# Side-chain changes in a minibinder against a DUF1320 domain-containing protein

The target was a DUF1320 domain-containing protein from Microbacteriaceae.

Target sequence: MAIITTYATLEDIRMKAGFEKASNLADRHVREARRSAQAEIDSALAIRYTVPFVPVPEKIRTLTIKLAAYTLKHDAYGDVASQKALEALRKQLQDLADGDTPITDELGVDLSTSEGVAYDFGDQDRAFTIGQRF

Starting binder sequence: SALMKLMAKILDDPKVIDNPESREGRAAYDTIRLAMENYLEIKAEGPPSKEQLEFMAMTEKLTKRLMKSKNKENIELARMFLKRLAAQ

Here is the predicted structure of the unmutated complex.
């Protein structure tokens, strides 16, 4: 892998995390949380979108920041609030994958892809071959 | 790559890169900011591949372009990147 596509900076993740122990986290730990968040996002959204996202939509940047930050907080404290925040974010991610709310670019263009093109003509026909549905 | 094509487009469009308050300009600003993050991570892991060297060169061109901007936010972004680079 020659170029790493990243959805958020470590600075943005640290600022969102904001908890007492976060100020001392090594960059490696924050990068691991970001990598895990990006992998989770890409895995969930690949059915509907071309991943990785280039450019990175604001909604994807925000989701990455939140997932990574709450992962770090939950790893540090094991608290119920962080676990519930992670569950809510994963629900939001599933809703995006289901198409409930489109992810758009900066101009408002829906980034979802078609599942494929149905060929119902054309081949029209005929024939033959029939399982060719053409 | 799609990222390299986007970076080249941004470099060639001063109306976008010089206007980070606009939606397109903010998207370009964020793209450059993420490229700078990737640059630093590639350098820290070294040695870079040929493709990574090309990406790093494009990021340097964008950084130089930001330093020539009259926009204070662009200048600050470039200055902070250079500070981080010197600290490695």
């Amino acid at each position: 892998m020659a170029i790493i596509t990243t959805y958020a900076t470590l600075e943005d993740i640290r600022m969102k995390a904001g908890f007492e122990k976060a100020s001392n986290l090594a960059d490696r730990h924050v990068r691991e949380a970001r990598r895990s968040a990006q992998a989770e996002i890409d895995s969930a959204l690949a059915i509907r979108y071309t991943v990785p996202f280039v450019p990175v939509p604001e909604k994807i940047r925000t989701l990455t920041i939140k997932l990574a930050a709450y992962t770090l907080k939950h790893d540090a404290y094991g608290d119920v609030a962080s676990q519930k925040a992670l569950e809510a974010l994963r629900k939001q991610l599933q809703d995006l994958a289901d198409g409930d709310t489109p992810i758009t670019d900066e101009l408002g263009v829906d980034l979802s892809t078609s599942e494929g093109v149905a060929y119902d003509f054309g081949d029209q026909d005929r024939a033959f071959t029939i399982g060719q549905r053409f | 790559s799609a990222l390299m094509k986007l970076m080249a487009k941004i470099l060639d469009d001063p109306k976008v890169i010089d206007n980070p308050e606009s939606r397109e300009g903010r998207a370009a600003y964020d793209t450059i900011r993420l490229a700078m993050e990737n640059y630093l991570e590639i350098k820290a892991e070294g040695p870079p591949s040929k493709e990574q060297l090309e990406f790093m060169a494009m990021t340097e061109k964008l950084t130089k372009r930001l330093m020539k901007s009259k926009n204070k936010e662009n200048i600050e972004l470039a200055r902070m990147f250079l500070k981080r680079l010197a600290a490695q």

All structures and binding outcomes below were predicted computationally, and none was measured in an assay.

## Helices 1, 3 and 4 of the binder

The first candidate carried L53K, which I would guess strengthened predicted binding. Neither side chain at this helix 4 position held a steady contact with the target, so the effect was presumably indirect. Binder Glu24, Leu34 and Glu37 gained packing against target Glu106, Thr9 and Leu10, respectively, while Leu34 left target Val56. This candidate became the template, the best design so far and the basis for further changes.

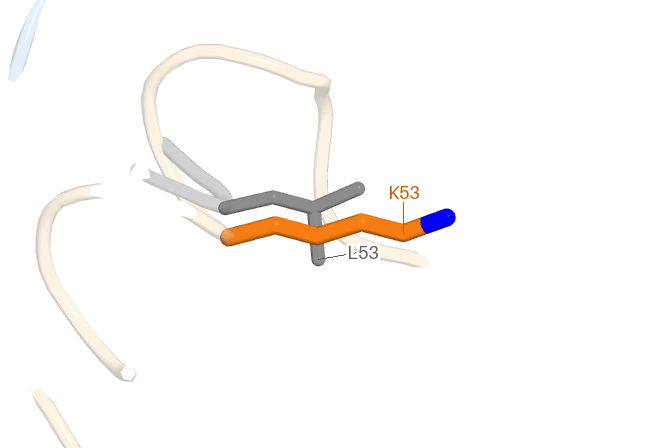
L53K, with the old side chain gray and the new one orange; target residues, blue in other close-ups, are too distant to be drawn. In every panel, a dashed line is a polar contact in that particular model; the text counts only contacts that most of the models share.

My read on L3Q with E41D was a probable large loss in predicted affinity. In helix 1, binder Gln3 still lay against target Val54. In helix 3, binder Asp41 kept the salt bridge to target Arg34 and added one to Arg31, but binder Glu24 parted from target Glu106 and Leu107. This candidate alone could not separate the two changes.

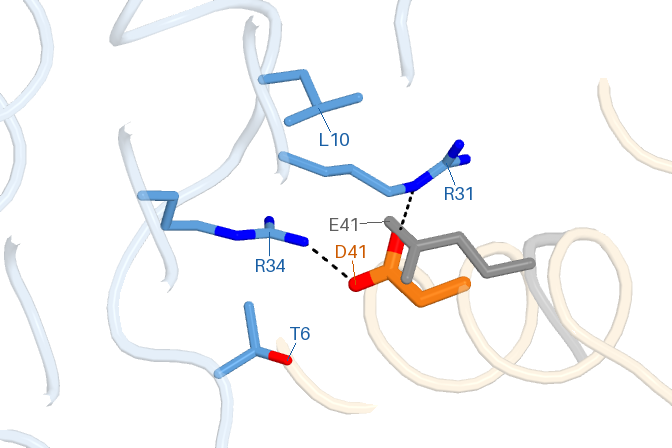
E41D with target Thr6, Leu10, Arg31 and Arg34.

Relative to the template, L3Q alone seemed to disfavor the modelled complex, though less than the pair had. Contact with target Val54 persisted, but a polar amide was probably a poorer partner than leucine for that nonpolar side chain.

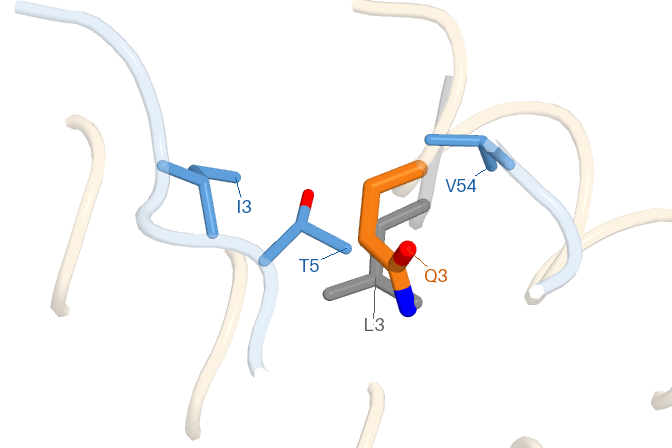
L3Q with target Ile3, Thr5 and Val54.

My guess for T31L was that it greatly weakened predicted binding. Binder Thr31, in helix 3, had only grazed target Pro55, and leucine found no lasting partner. The binder shifted and its Ala2 left target Val54, suggesting that the extra bulk did not fit the original arrangement.

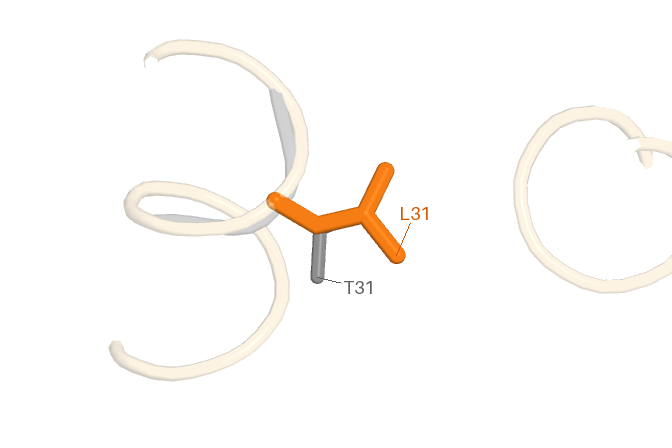
T31L, with the old binder superposed on the new pose and no target residue near enough to draw.

I read E41D alone as a likely large loss in computed affinity. Binder Asp41 again paired with both target Arg31 and Arg34, but the pose moved and binder Glu24 lost its packing against target Glu106. Reaching the arginines with a shorter side chain may have displaced helix 3, at a cost the added salt bridges did not repay.

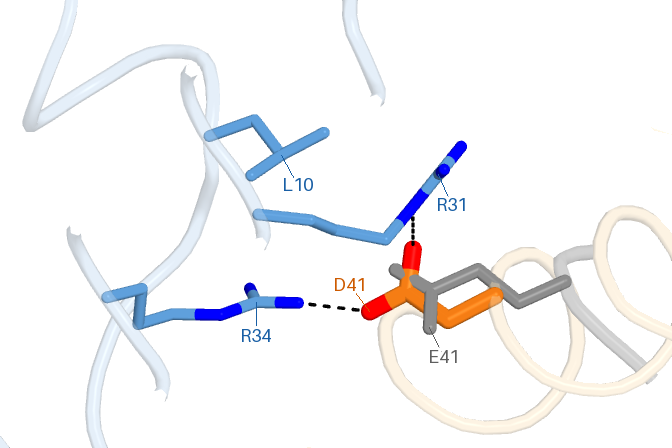
E41D with target Leu10, Arg31 and Arg34.

Compared with the template, E51Q appeared to strongly disfavor predicted complex formation. Binder Glu51, in helix 4, had rested against target Ile3, whereas glutamine only brushed Met1 and Ile3. Binder Leu34 and Glu37 also lost their packing against target Thr9 and Leu10. Glutamate and glutamine are similar in size, so charge may have mattered, although Glu51 had formed no salt bridge with the target.

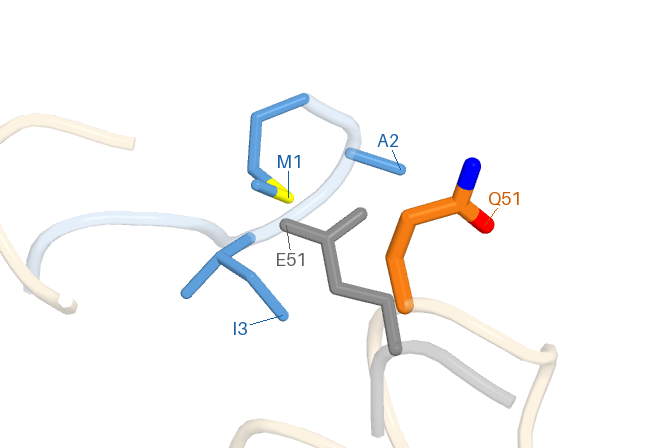
E51Q with target Met1, Ala2 and Ile3.

I would guess that E37S with N38K weakened predicted binding severely. Binder Glu37 had packed against target Thr9 and Leu10, hydrogen-bonded to the Leu10 backbone and paired with Arg34. Binder Asn38 had hydrogen-bonded to the backbone of target Ile4. With both helix 3 residues replaced, the binder could not be placed reliably, and neither change could be singled out.

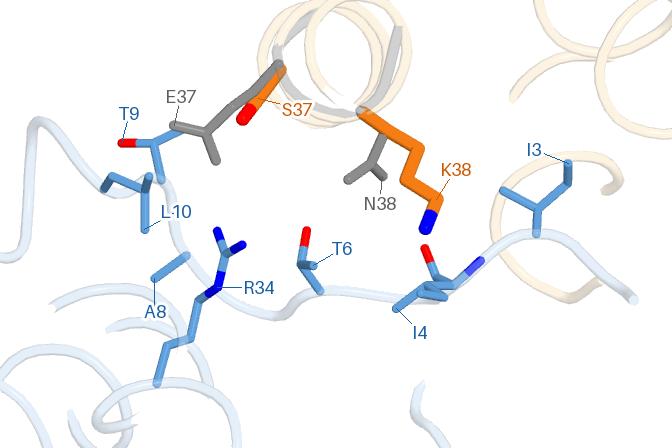
E37S and N38K, superposed on the template pose, with target Ile4, Thr6, Thr9, Leu10 and Arg34.

## The target loops around Pro55 and Glu106

My read on L6F was that it probably made no real difference to predicted affinity. Binder Leu6, in helix 1, had contacted target Pro55, and phenylalanine reached Val54 as well. This nonpolar patch apparently accepted either hydrophobic side chain, and the template kept leucine.

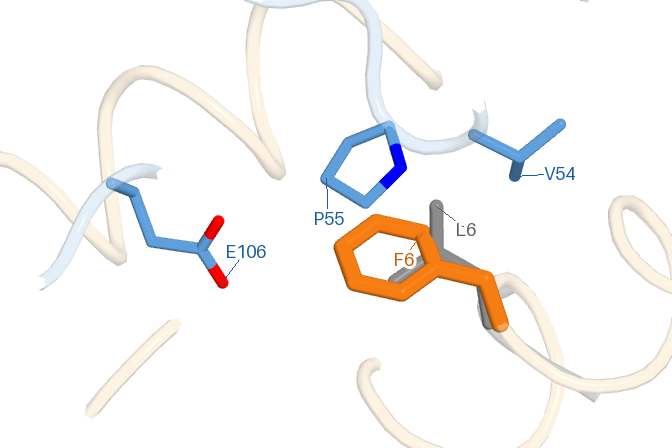
L6F with target Val54, Pro55 and Glu106.

Relative to the template, E24D seemed to disfavor the computed complex strongly. Binder Glu24, in helix 3, had lain against target Glu106 and Leu107 despite the neighboring like charge, and the aspartate variant gave no dependable pose. Losing a methylene may have removed useful packing while leaving the repulsion.

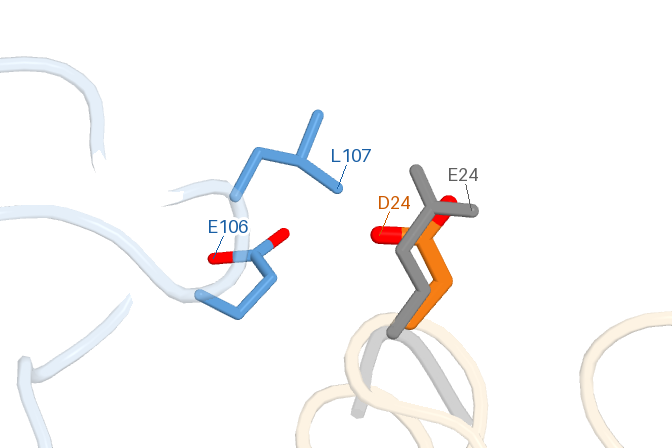
E24D, superposed on the template pose, with target Glu106 and Leu107.

For A2K with E51P, my guess was much weaker predicted binding. In helix 1, binder Lys2 exchanged alanine's contact with target Val54 for packing against Pro55 and a salt bridge to Asp105. Binder Pro51 scarcely reached target Ile3, and binder Glu24 left target Glu106 and Leu107. Proline may have disturbed helix 4, but neither change was tested alone.

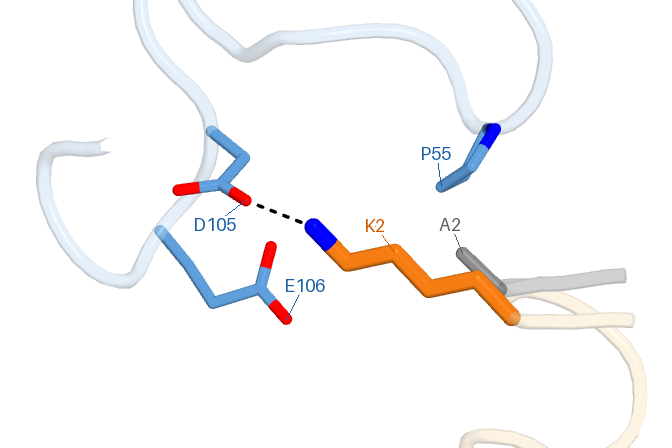
A2K, with the old binder superposed on the new pose, beside target Pro55, Asp105 and Glu106.

I read R23Q as a probable loss in modelled affinity. Arginine and glutamine at this helix 3 position both made only glancing contact with target Glu106, while binder Glu24 lost its packing there. The positive charge may have eased the approach to this acidic loop.

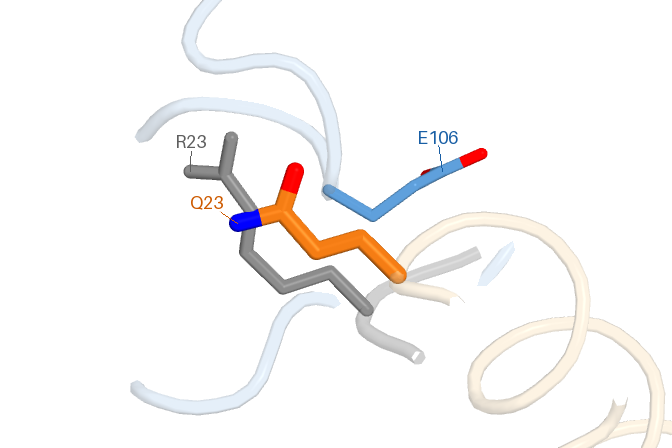
R23Q with target Glu106.

Against the template, R23Y appeared to disfavor predicted complex formation. Tyrosine packed against target Asp105 and Glu106, more contact than arginine had made, but binder Leu3 and Ala27 lost target Val54 and Glu106, respectively. Both replacements at position 23 were consistent with charge being more useful there than added surface.

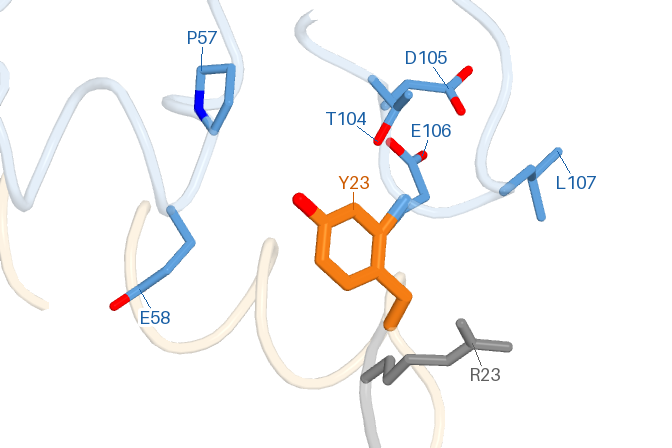
R23Y with nearby target residues, including Asp105, Glu106 and Leu107.

## The target's N-terminal segment and neighboring surfaces

My guess was that N38H sharply weakened computed binding. Binder Asn38 had hydrogen-bonded to the backbone of target Ile4, and with histidine no trustworthy arrangement emerged. The larger ring probably could not reproduce the amide's geometry so close to the target main chain.

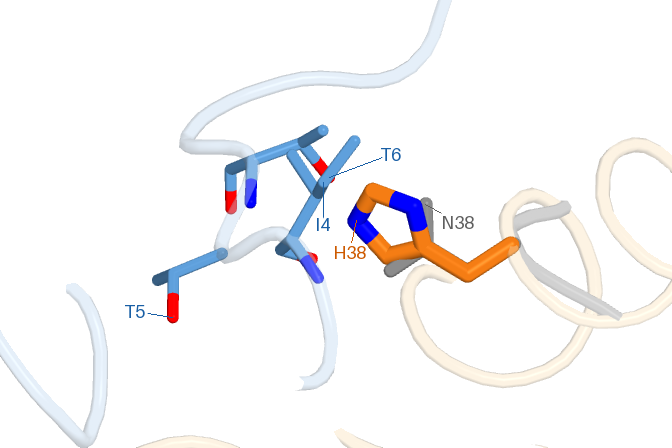
N38H, superposed on the template pose, with target Ile4, Thr5 and Thr6.

My read on E51F was a likely steep drop in predicted affinity. Binder Glu51 had contacted target Ile3, but phenylalanine left the binder's placement uncertain. A nonpolar neighbor thus did not guarantee that an aromatic ring would suit. Every replacement tried here removed the carboxylate, a possible common cause.

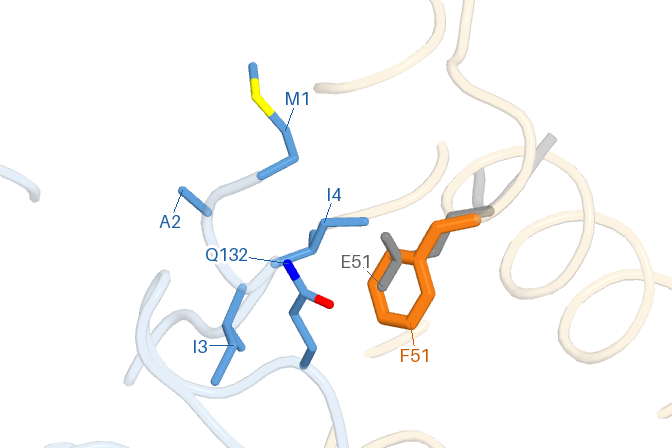
E51F with target Met1, Ala2, Ile3, Ile4 and Gln132.

Relative to the template, E37P with F55G seemed to disfavor the modelled complex heavily. The changes removed the glutamate that engaged target Thr9, Leu10 and Arg34 and the helix 4 ring that lay against target Ile3, and no reliable pose remained. Proline and glycine also tend to destabilize helices, so either could have been responsible.

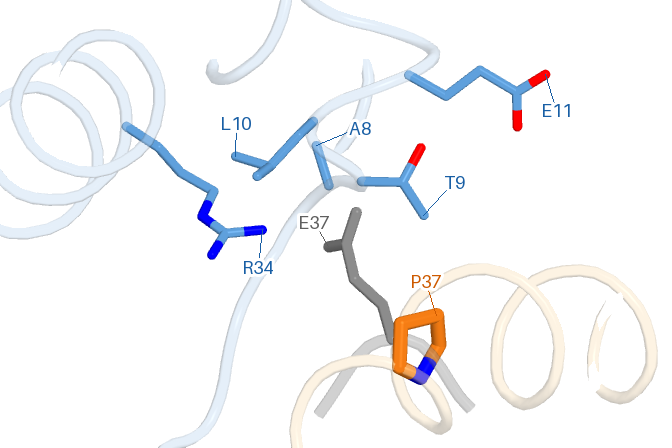
E37P, superposed on the template pose, with target Ala8, Thr9, Leu10, Glu11 and Arg34.

I would guess that E41D with Q52M greatly weakened predicted binding. In helix 4, binder Met52 packed against target Met1, where glutamine had only skimmed Ile3. Binder Asp41 again bridged target Arg31 and Arg34, while binder Arg33 lost its salt bridge to target Glu11. The result resembled E41D alone, with no evident rescue by methionine.

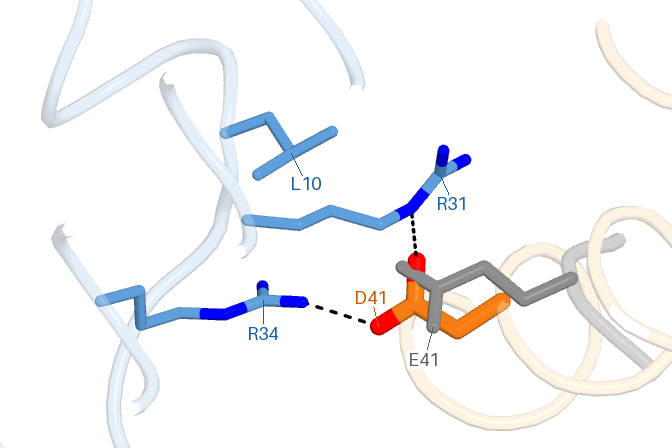
E41D with target Leu10, Arg31 and Arg34.

I read R33L as a probable large loss in computed affinity. Binder Arg33, in helix 3, had packed against and hydrogen-bonded to target Thr9, and formed salt bridges with Glu11 and Asp12. Leucine could supply none of the polar interactions, which plausibly explained why no well-defined complex was obtained.

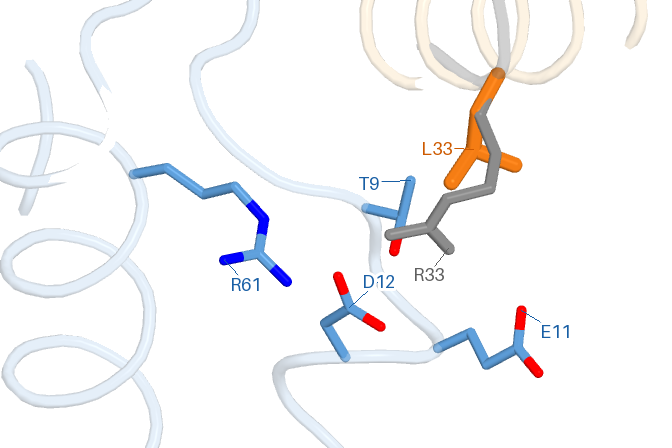
R33L, superposed on the template pose, with target Thr9, Glu11, Asp12 and Arg61.

Compared with the template, M4L with A27V seemed to favor predicted complex formation. Binder position 4, in helix 1, had no persistent target contact before or after. In helix 3, binder Val27 kept alanine's contact with target Glu106 and also reached Pro55. Binder Leu6 gained packing against target Val54 and binder Asn38 a hydrogen bond to target Thr6, while binder Glu51 left target Ile3. Valine may have filled space between the two loops, but its effect was not isolated. Both changes were kept.

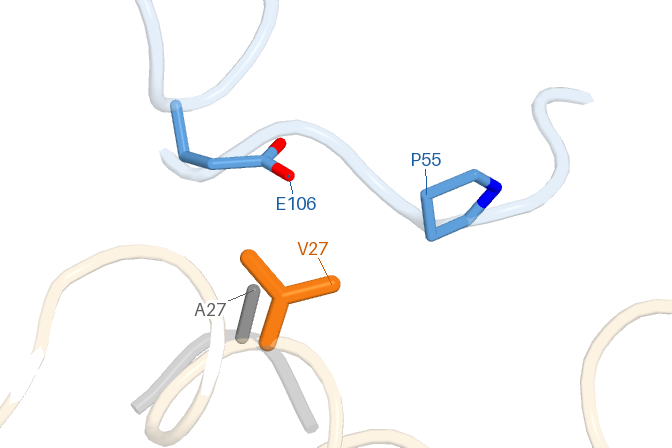
A27V with target Pro55 and Glu106.

## The whole interface

The best design combined M4L, A27V and L53K. Its predicted binding was far better than that of the starting design, and its interface was modelled with confidence.

Final binder sequence: SALLKLMAKILDDPKVIDNPESREGRVAYDTIRLAMENYLEIKAEGPPSKEQKEFMAMTEKLTKRLMKSKNKENIELARMFLKRLAAQ

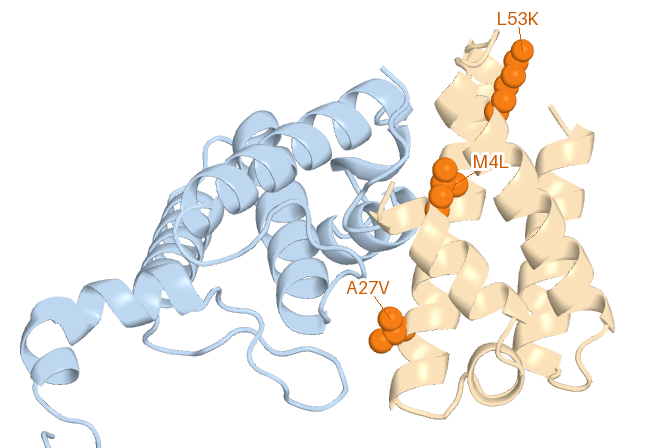
The final complex, with the target pale blue, the binder pale orange and the side chains that differ from the start as orange spheres.

The predictions favored a binder whose helix 3 carried the interface through closely fitted polar side chains. Binder Arg33 supplied a positive charge for target Glu11 and Asp12, and binder Glu37 and Glu41 supplied long acidic side chains for the target's Arg31 and Arg34 patch. The small amide of binder Asn38 engaged target Ile4 and Thr6, while binder Leu34, never varied, covered target Tyr7 to Thr9.

Around this center, the predictions favored hydrophobic residues at binder positions 3, 6 and probably 27 against target Val54 and Pro55, with binder Arg23 and Glu24 beside the target's Glu106 loop. In helix 4, they favored glutamate at 51, near the target's N-terminus, and lysine at 53, away from direct contact. They argued against shortening Glu24 or Glu41, placing bulkier residues at 31 or 38, making position 3 polar, and removing the charge at 23, 33 or 51.